The target is a GIY-YIG domain-containing protein from Chitinophagaceae.

Target sequence: MIYTVYILFAPQYNKHYTGFTTDLELRLKSHNEFGKDWTARYRPWKLIYTKEFDTKALAMAFEKWLKTGVGRDFVKTLPH

Starting minibinder: DDDEDEDDDDDDRKRRKLAKVALALFDEMVEISSDPEASVEDIEEFFRKQLEKFRERRRDLSPEDAEEMYEDVEEMFEDVLEIVKKLRS

Predicted structure:
């Protein structure tokens, strides 16, 4: 099973979102189209980063790391 | 070529460079963890050496930035090592 860690950027609000999923296409549609969580308020979201893992635990560890200060500094290096 | 403004965001630039190094180290940790020829002891030694190298680089930052960044990277290394130990046990 492939676990994809991803980062979204909302240009109109200068906001980032980090998550992981086993179905990236469906998850992106949820964030931008039909989902009802807090991310719906900041549409549209642009996908700026993905990284794939074979292990759920490693994907979760990477997602956790992306949500730290070091992770925020890394996100600043990405094309937005 | 005496532009004094070249280093206005020097700490921010150093943080970004070190964050890229930390990501590259994460990738190396995952790669060695998938190597069936590497023992848990070899993997643990590799992690500790990489963490010490990263610790030596923190002097490039302000004390507050250095402490925050090191703690984030150390926690990352510890989390990955724990996962590897469970997968290999």
């Amino acid at each position: 099973m492939i676990y994809t860690v991803y980062i979204l950027f909302a240009p109109q609000y200068n906001k980032h979102y980090t998550g992981f999923t086993t179905d990236l296409e469906l998850r992106l549609k949820s964030h931008n189209e039909f989902g009802k969580d807090w991310t719906a308020r900041y549409r549209p979201w642009k996908l700026i980063y993905t990284k794939e893992f074979d292990t759920k635990a490693l994907a979760m560890a990477f997602e956790k790391w992306l949500k730290t200060g070091v992770g925020r500094d890394f996100v600043k290096t990405l094309p937005h | 070529d005496d532009d004094e403004d070249e280093d206005d965001d020097d700490d921010d630039r150093k943080r970004r460079k070190l964050a890229k190094v930390a990501l590259a180290l994460f990738d190396e940790m995952v790669e060695i963890s998938s190597d069936p020829e590497a023992s848990v002891e070899d993997i643990e030694e590799f992690f500790r050496k990489q963490l010490e190298k990263f610790r030596e680089r923190r002097r490039d930052l302000s004390p507050e930035d250095a402490e925050e960044m090191y703690e984030d990277v150390e926690e990352m290394f510890e989390d990955v090592l724990e996962i590897v130990k469970k997968l290999r046990s």

All structures and binding effects described here are computed, not measured.

## Design 1

The binder receives Ala19Gly, Met69Phe, Met76Leu and Leu87Phe. On the target, Ala19 packs against Asp73 and Phe74, Met69 against Val70, Met76 against Trp65, and Leu87 against Thr55. The set is predicted to diminish binding sharply. No reliable pose emerges. Glycine may weaken the helix and the phenylalanines may crowd the interface, but these effects cannot be separated.

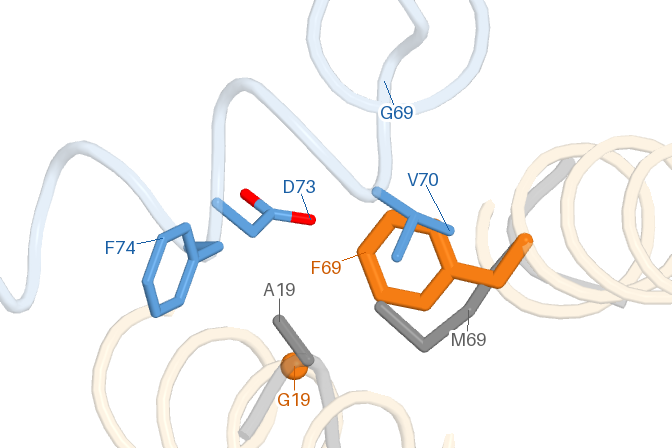
Ala19Gly and Met69Phe overlaid on the earlier pose, with old side chains gray, new ones orange, and target Gly69, Val70, Asp73 and Phe74 blue. In every panel, a dashed line is a polar contact in that particular model; only those that persist from model to model count as bonds in the text.

## Design 2

Ala19Val accompanies Phe26Leu, which replaces a ring lying against target Phe53 and Phe62. This design ranks far worse than the starting binder, and its placement is uncertain. Leucine may cover that aromatic patch poorly, while valine adds branching beside target Phe74.

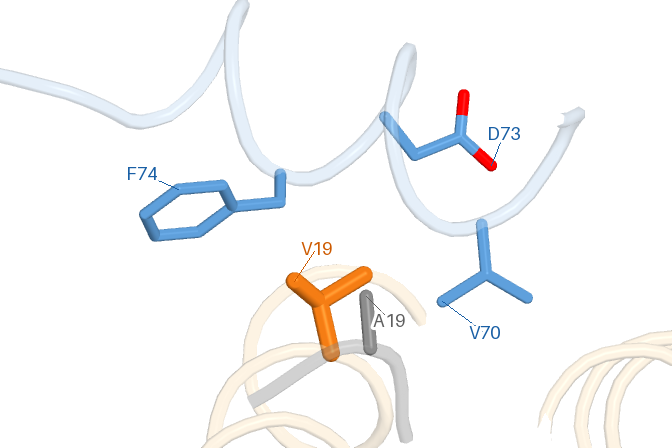
Ala19Val beside target Val70, Asp73 and Phe74.

## Design 3

Ala19Lys and Phe26Glu are joined by Val80Leu and Ile83Val. Val80 grazes target Leu58, and Ile83 rests on target Ala57 and Leu58. The result is a much poorer predicted binder, without a dependable pose. Placing charges against the target's aromatic rings is a plausible cause.

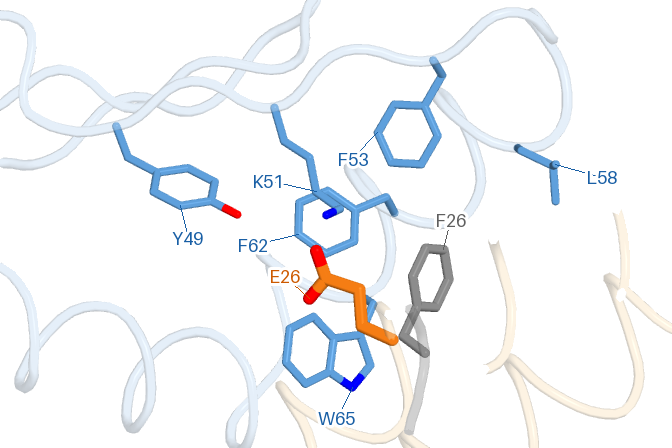
Phe26Glu overlaid on the earlier pose, near target Lys51, Phe53 and Phe62.

## Design 4

Ala19Val returns with Lys20Glu, at a lysine that leans on target Thr77. The pair is expected to reduce affinity. Val19 keeps alanine's partners, but Glu20 makes no lasting contact, and binder Asp12 and Arg16 both lose target Lys76. A pose survives with valine here, hinting that Phe26Leu contributed to the larger loss in design 2.

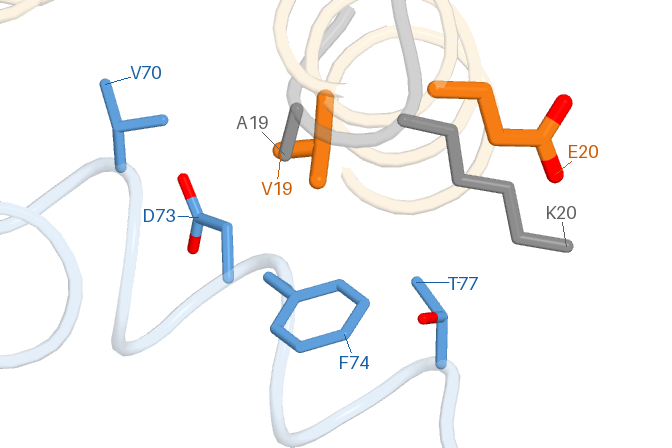
Ala19Val and Lys20Glu near target Asp73, Phe74 and Thr77.

## Design 5

Asp27Tyr replaces a salt-bridge partner of target Lys51, and Met76Phe alters a contact with target Trp65. The design ranks worse. Tyr27 packs on target Lys51 and hydrogen-bonds to Tyr49, while Phe76 touches target Ala61, Phe62 and Trp65. The added contacts may not repay the lost charge pair or the cost of fitting larger rings.

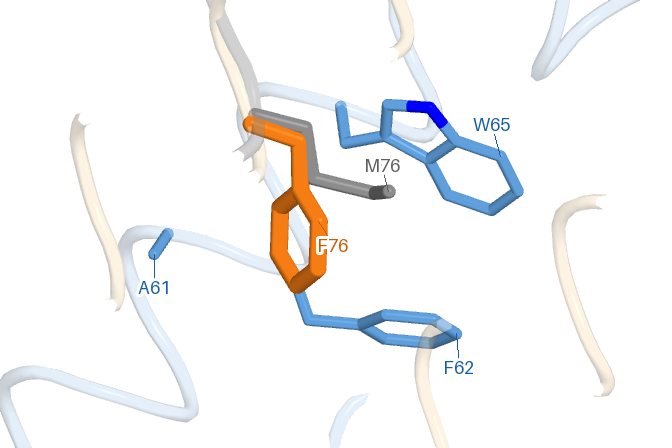
Met76Phe beside target Ala61, Phe62 and Trp65.

## Design 6

Leu23Ile changes a residue nestled against target Phe62, Trp65 and Phe74, and comes with Met76Gln. Predicted binding is essentially unchanged. Ile23 retains those aromatic partners, and Gln76 stays on target Trp65 while hydrogen-bonding to the Ala61 backbone. These interactions may offset losses elsewhere, including the salt bridge from binder Glu75 to target Lys64.

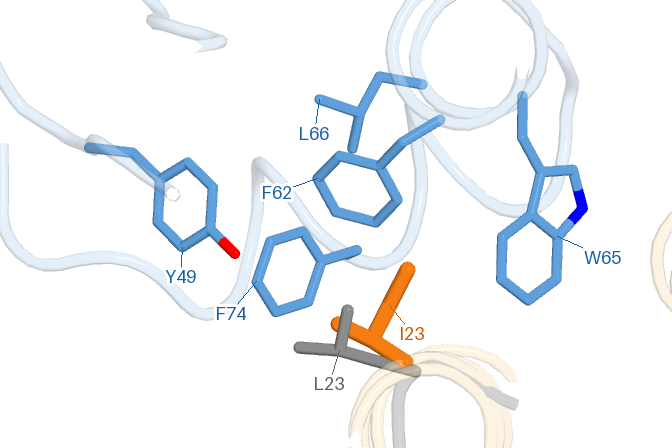
Leu23Ile among target Phe62, Trp65 and Phe74.

## Design 7

Glu67Arg alters a position with no steady target contact, and Val73Thr one that packs on target Val70. Together they are predicted to boost binding, and this becomes the running best. Arg67 remains free of the target and Thr73 only brushes target Trp65 and Val70, so neither obviously explains the gain. A small repositioning may contribute, since binder Phe26 now reaches target Lys51 and Val80 settles on target Leu58.

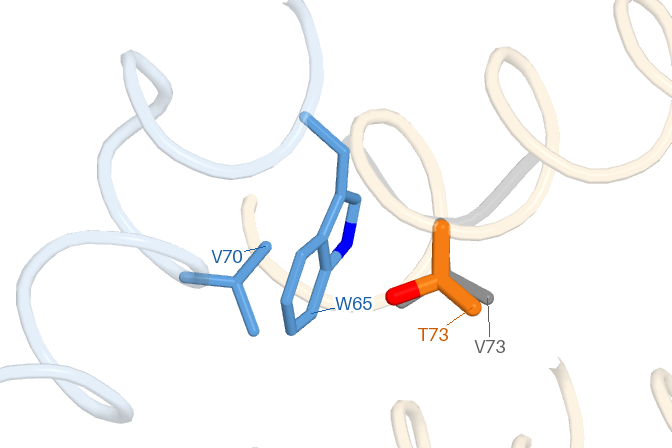
Val73Thr near target Trp65 and Val70.

## Design 8

Lys20Arg, Asp72Gln, Met76Leu and Leu87Ala are added to design 7. Lys20 touches target Thr77, Met76 touches target Trp65, and Leu87 skims target Thr55. Asp72 packs on target Thr68 and Val70 and hydrogen-bonds to the backbone of Gly69 and Val70.

The combination is expected to enhance affinity, and all four mutations are carried forward. Arg20 adds packing on target Phe74 and a hydrogen bond to Thr77, Leu76 adds target Ala61, Gln72 preserves the backbone bonds, and Ala87 makes no steady contact. Fuller packing is a likely reason, though no single mutation can be credited. Met76Leu alone seems unlikely to explain design 1.

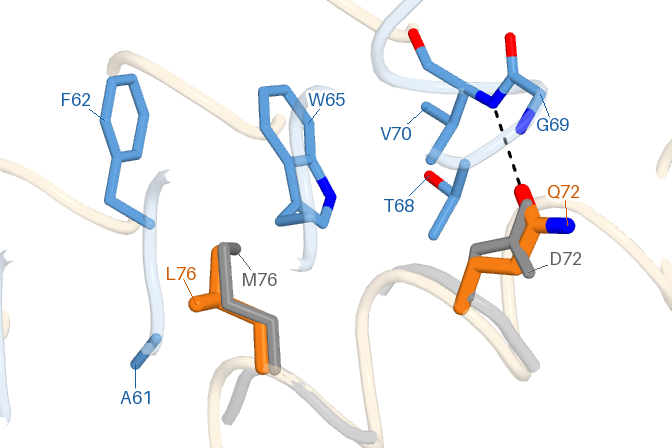
Asp72Gln and Met76Leu beside target Ala61, Trp65, Thr68, Gly69 and Val70.

## Design 9

Glu4Leu and Lys17Glu change residues that make no regular contact with the target. The design ranks worse than design 8. Neither new residue engages the target, yet binder Arg20 loses its Phe74 contact and Thr77 hydrogen bond, suggesting an indirect effect.

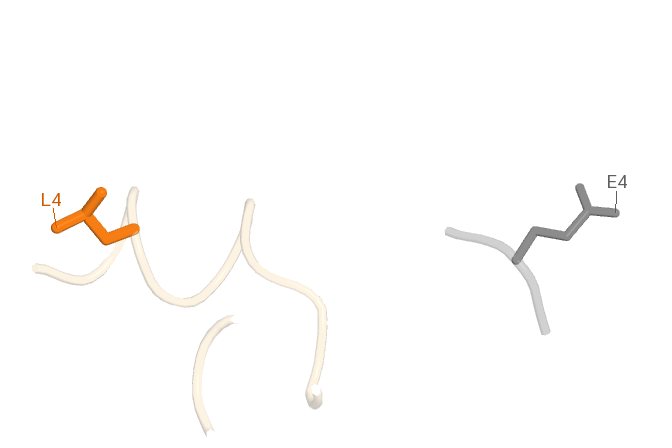
Glu4Leu, with the old binder overlaid on the new pose and no target residue nearby.

## Design 10

Asp7Glu and Phe46Leu also fall outside the interface. They are expected to leave affinity about the same, and design 8 is retained. Both stay clear of the target and preserve their site's acidic or hydrophobic character, which may explain the tolerance.

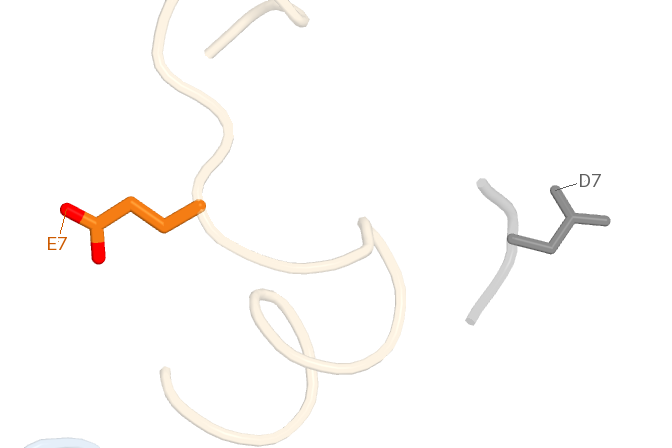
Asp7Glu, with the old binder overlaid on the new pose and no target residue nearby.

## Design 11

The mutations are Asp12Gly, Arg20Lys, Ala22Arg and Glu75Asp. On the target, Asp12 pairs with Lys76, Arg20 holds Phe74 and Thr77, Ala22 grazes Trp65, and Glu75 pairs with Lys64. The set is expected to hurt binding badly. The binder adopts a different pose, with Arg22 meeting target Asp54 and Leu58 and the other mutated positions disengaged. Arginine may be too large for the space beside target Trp65.

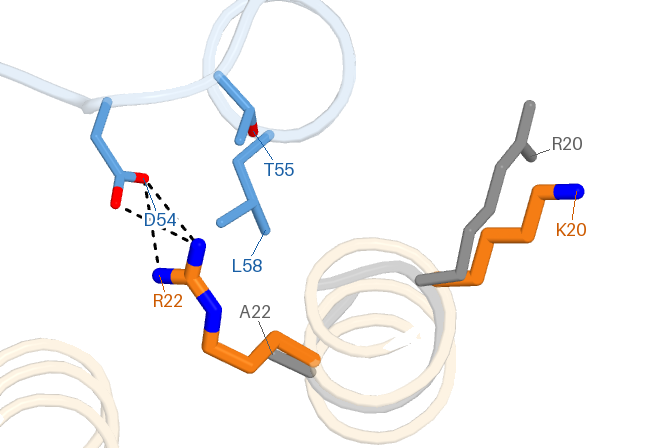
Arg20Lys and Ala22Arg, with the old binder overlaid on the new pose and target Asp54, Thr55 and Leu58 drawn.

## Design 12

Ala19Phe and Arg20Tyr place rings at neighboring positions that contact target Asp73, Phe74 and Thr77. This is a far poorer predicted binder. Phe19 reaches target Trp65, Val70 and Phe74, and Tyr20 keeps arginine's contacts, but binder Arg16 loses target Lys76. The added bulk may keep the helix from seating well.

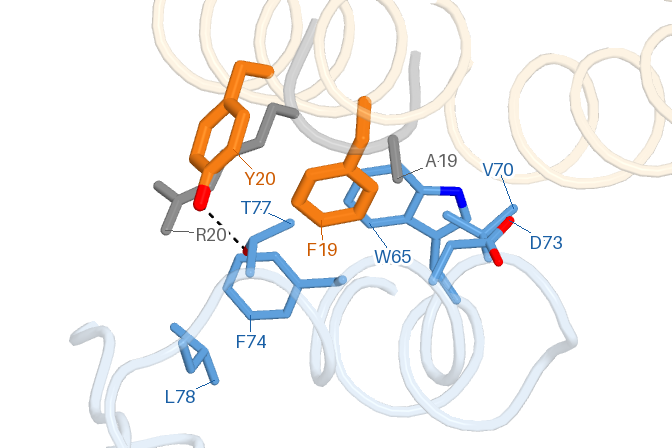
Ala19Phe and Arg20Tyr near target Trp65, Val70, Phe74 and Thr77.

## Design 13

Ala24Lys and Ser33Ala affect positions without a stable target partner. The design ranks level with design 8, which remains the running best. Neither replacement gains a contact, consistent with the neutral result.

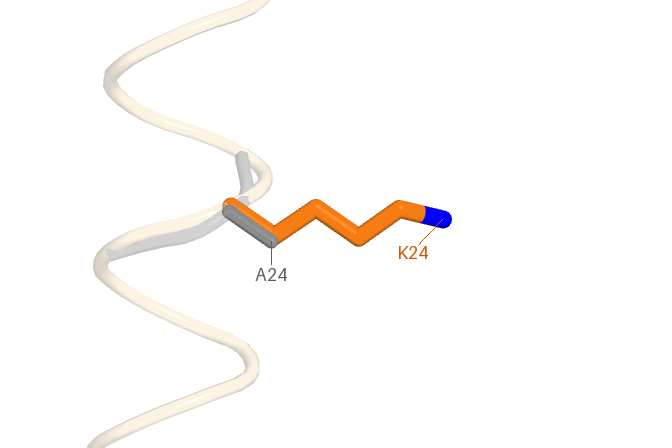
Ala24Lys, with no target residue close enough to draw.

## Design 14

Leu23Val shortens a side chain now touching target Lys51, Phe62 and Phe74, while Glu28Lys reverses a charge outside the interface. The pair is expected to help binding and becomes the running best. Val23 packs on target Phe62, Trp65 and Phe74, and Lys28 makes no steady contact. Target Trp65 also gains packing from binder Ala22 and a hydrogen bond from binder Thr73. Valine may let the helices settle closer, although the charge change could contribute.

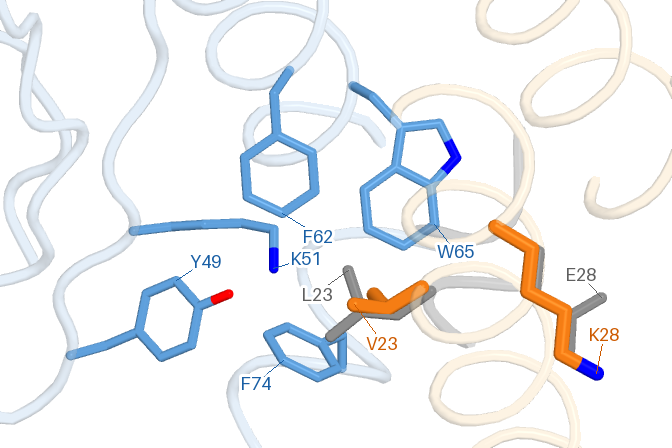
Leu23Val and Glu28Lys, with target Phe62, Trp65 and Phe74 drawn.

## Design 15

Val23Tyr enlarges that aromatic-facing residue, alongside Glu68Asp, Glu75Asp and Asp79Glu. Glu68 has no steady partner here, whereas Glu75 and Asp79 both pair with target Lys64. The design ranks worse than design 14. Tyr23 hydrogen-bonds to target Tyr49, but binder positions 22, 23 and 73 all lose target Trp65. Glu79 keeps its salt bridge and Asp75 does not. Tyrosine is probably too bulky, and aspartate too short at 75.

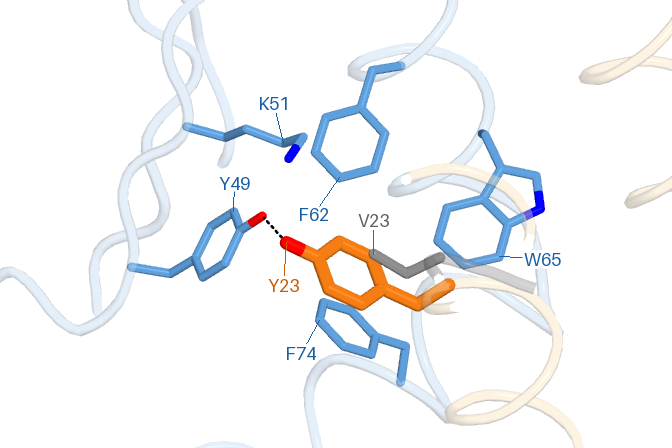
Val23Tyr among target Tyr49, Phe62, Trp65 and Phe74.

## Design 16

Arg15His, Arg16Thr, Arg20Tyr and Asp79Gln each remove a charge. On the target, Arg15 pairs with Asp73, Arg16 lies on Lys76 and Thr77, Arg20 on Thr77, and Asp79 pairs with Lys64. Predicted binding is greatly diminished. No trustworthy pose results, perhaps because salt bridges on both contacting helices are given up together.

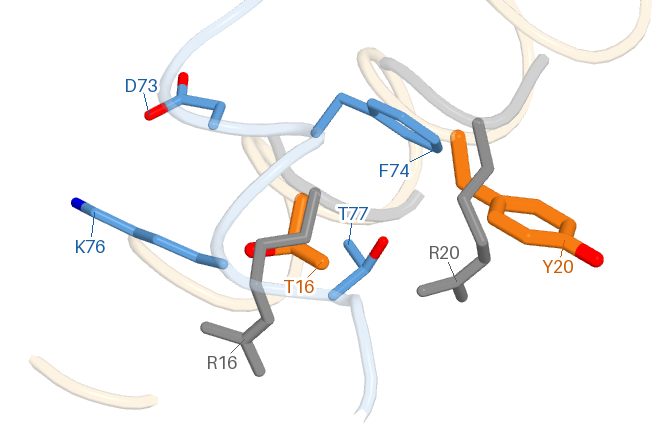
Arg16Thr and Arg20Tyr near target Asp73, Phe74, Lys76 and Thr77.

## Design 17

Glu75Leu and Asp79Phe make both acidic partners of target Lys64 hydrophobic. The design ranks far worse. Leu75 makes no steady contact, Phe79 packs on target Ala61, and binder Gln72 loses its hydrogen bond to the target's Val70 backbone. The new packing probably cannot compensate for leaving Lys64 unpaired.

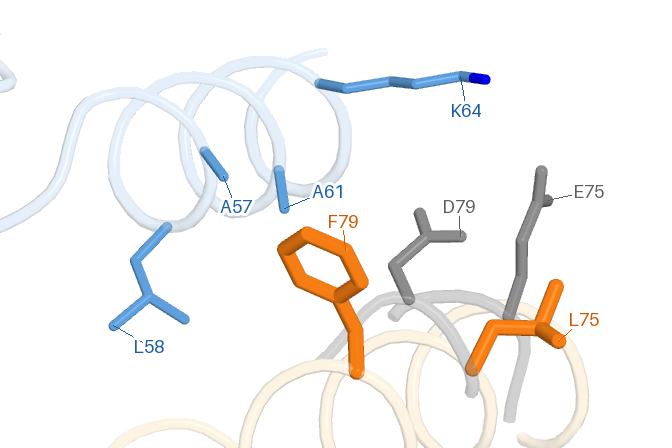
Glu75Leu and Asp79Phe near target Ala61 and Lys64.

## What the predictions favor

The best overall is design 14, a far better predicted binder than the starting sequence, with a confidently modelled interface. It carries Lys20Arg, Leu23Val, Glu28Lys, Glu67Arg, Asp72Gln, Val73Thr, Met76Leu and Leu87Ala.

Final sequence: DDDEDEDDDDDDRKRRKLARVAVALFDKMVEISSDPEASVEDIEEFFRKQLEKFRERRRDLSPEDAREMYEQTEELFEDVLEIVKKARS

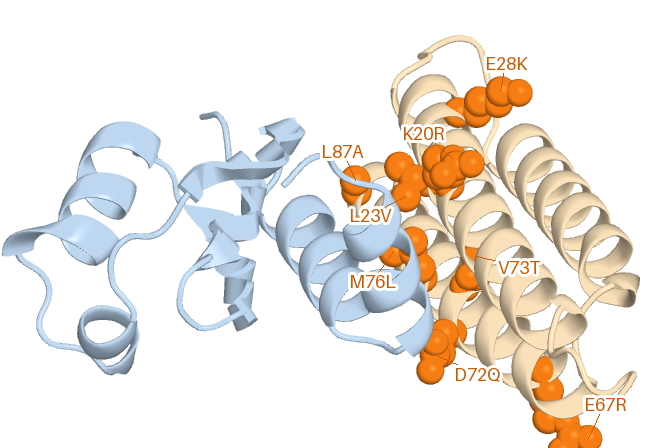
The final complex, with the target pale blue, the binder pale orange and side chains that differ from the start as orange spheres.

The predictions favor compact nonpolar residues against target Phe62, Trp65 and Phe74: alanine at binder positions 19 and 22, valine at 23 and leucine at 76. Binder Phe26 supplies a ring against target Phe53 and Phe62, while Val30, Val80 and Ile83 cover target Leu58 and Met69 covers target Val70.

Around this core, the models favor polar partners. Binder Gln72 hydrogen-bonds to the target backbone at Gly69 and Val70, and Thr73 to target Trp65. Binder acids at 12 and 27 pair with target Lys76 and Lys51, respectively, and those at 75 and 79 with Lys64. Binder Arg15 pairs with target Asp73, while Arg16 and Arg20 lie along target Thr77.

Although the mutations were tried only in groups, the predictions argue against replacing Ala19 or Phe26, putting large side chains at 22 or 23, and trading salt bridges for extra hydrophobic contact, especially at target Lys64.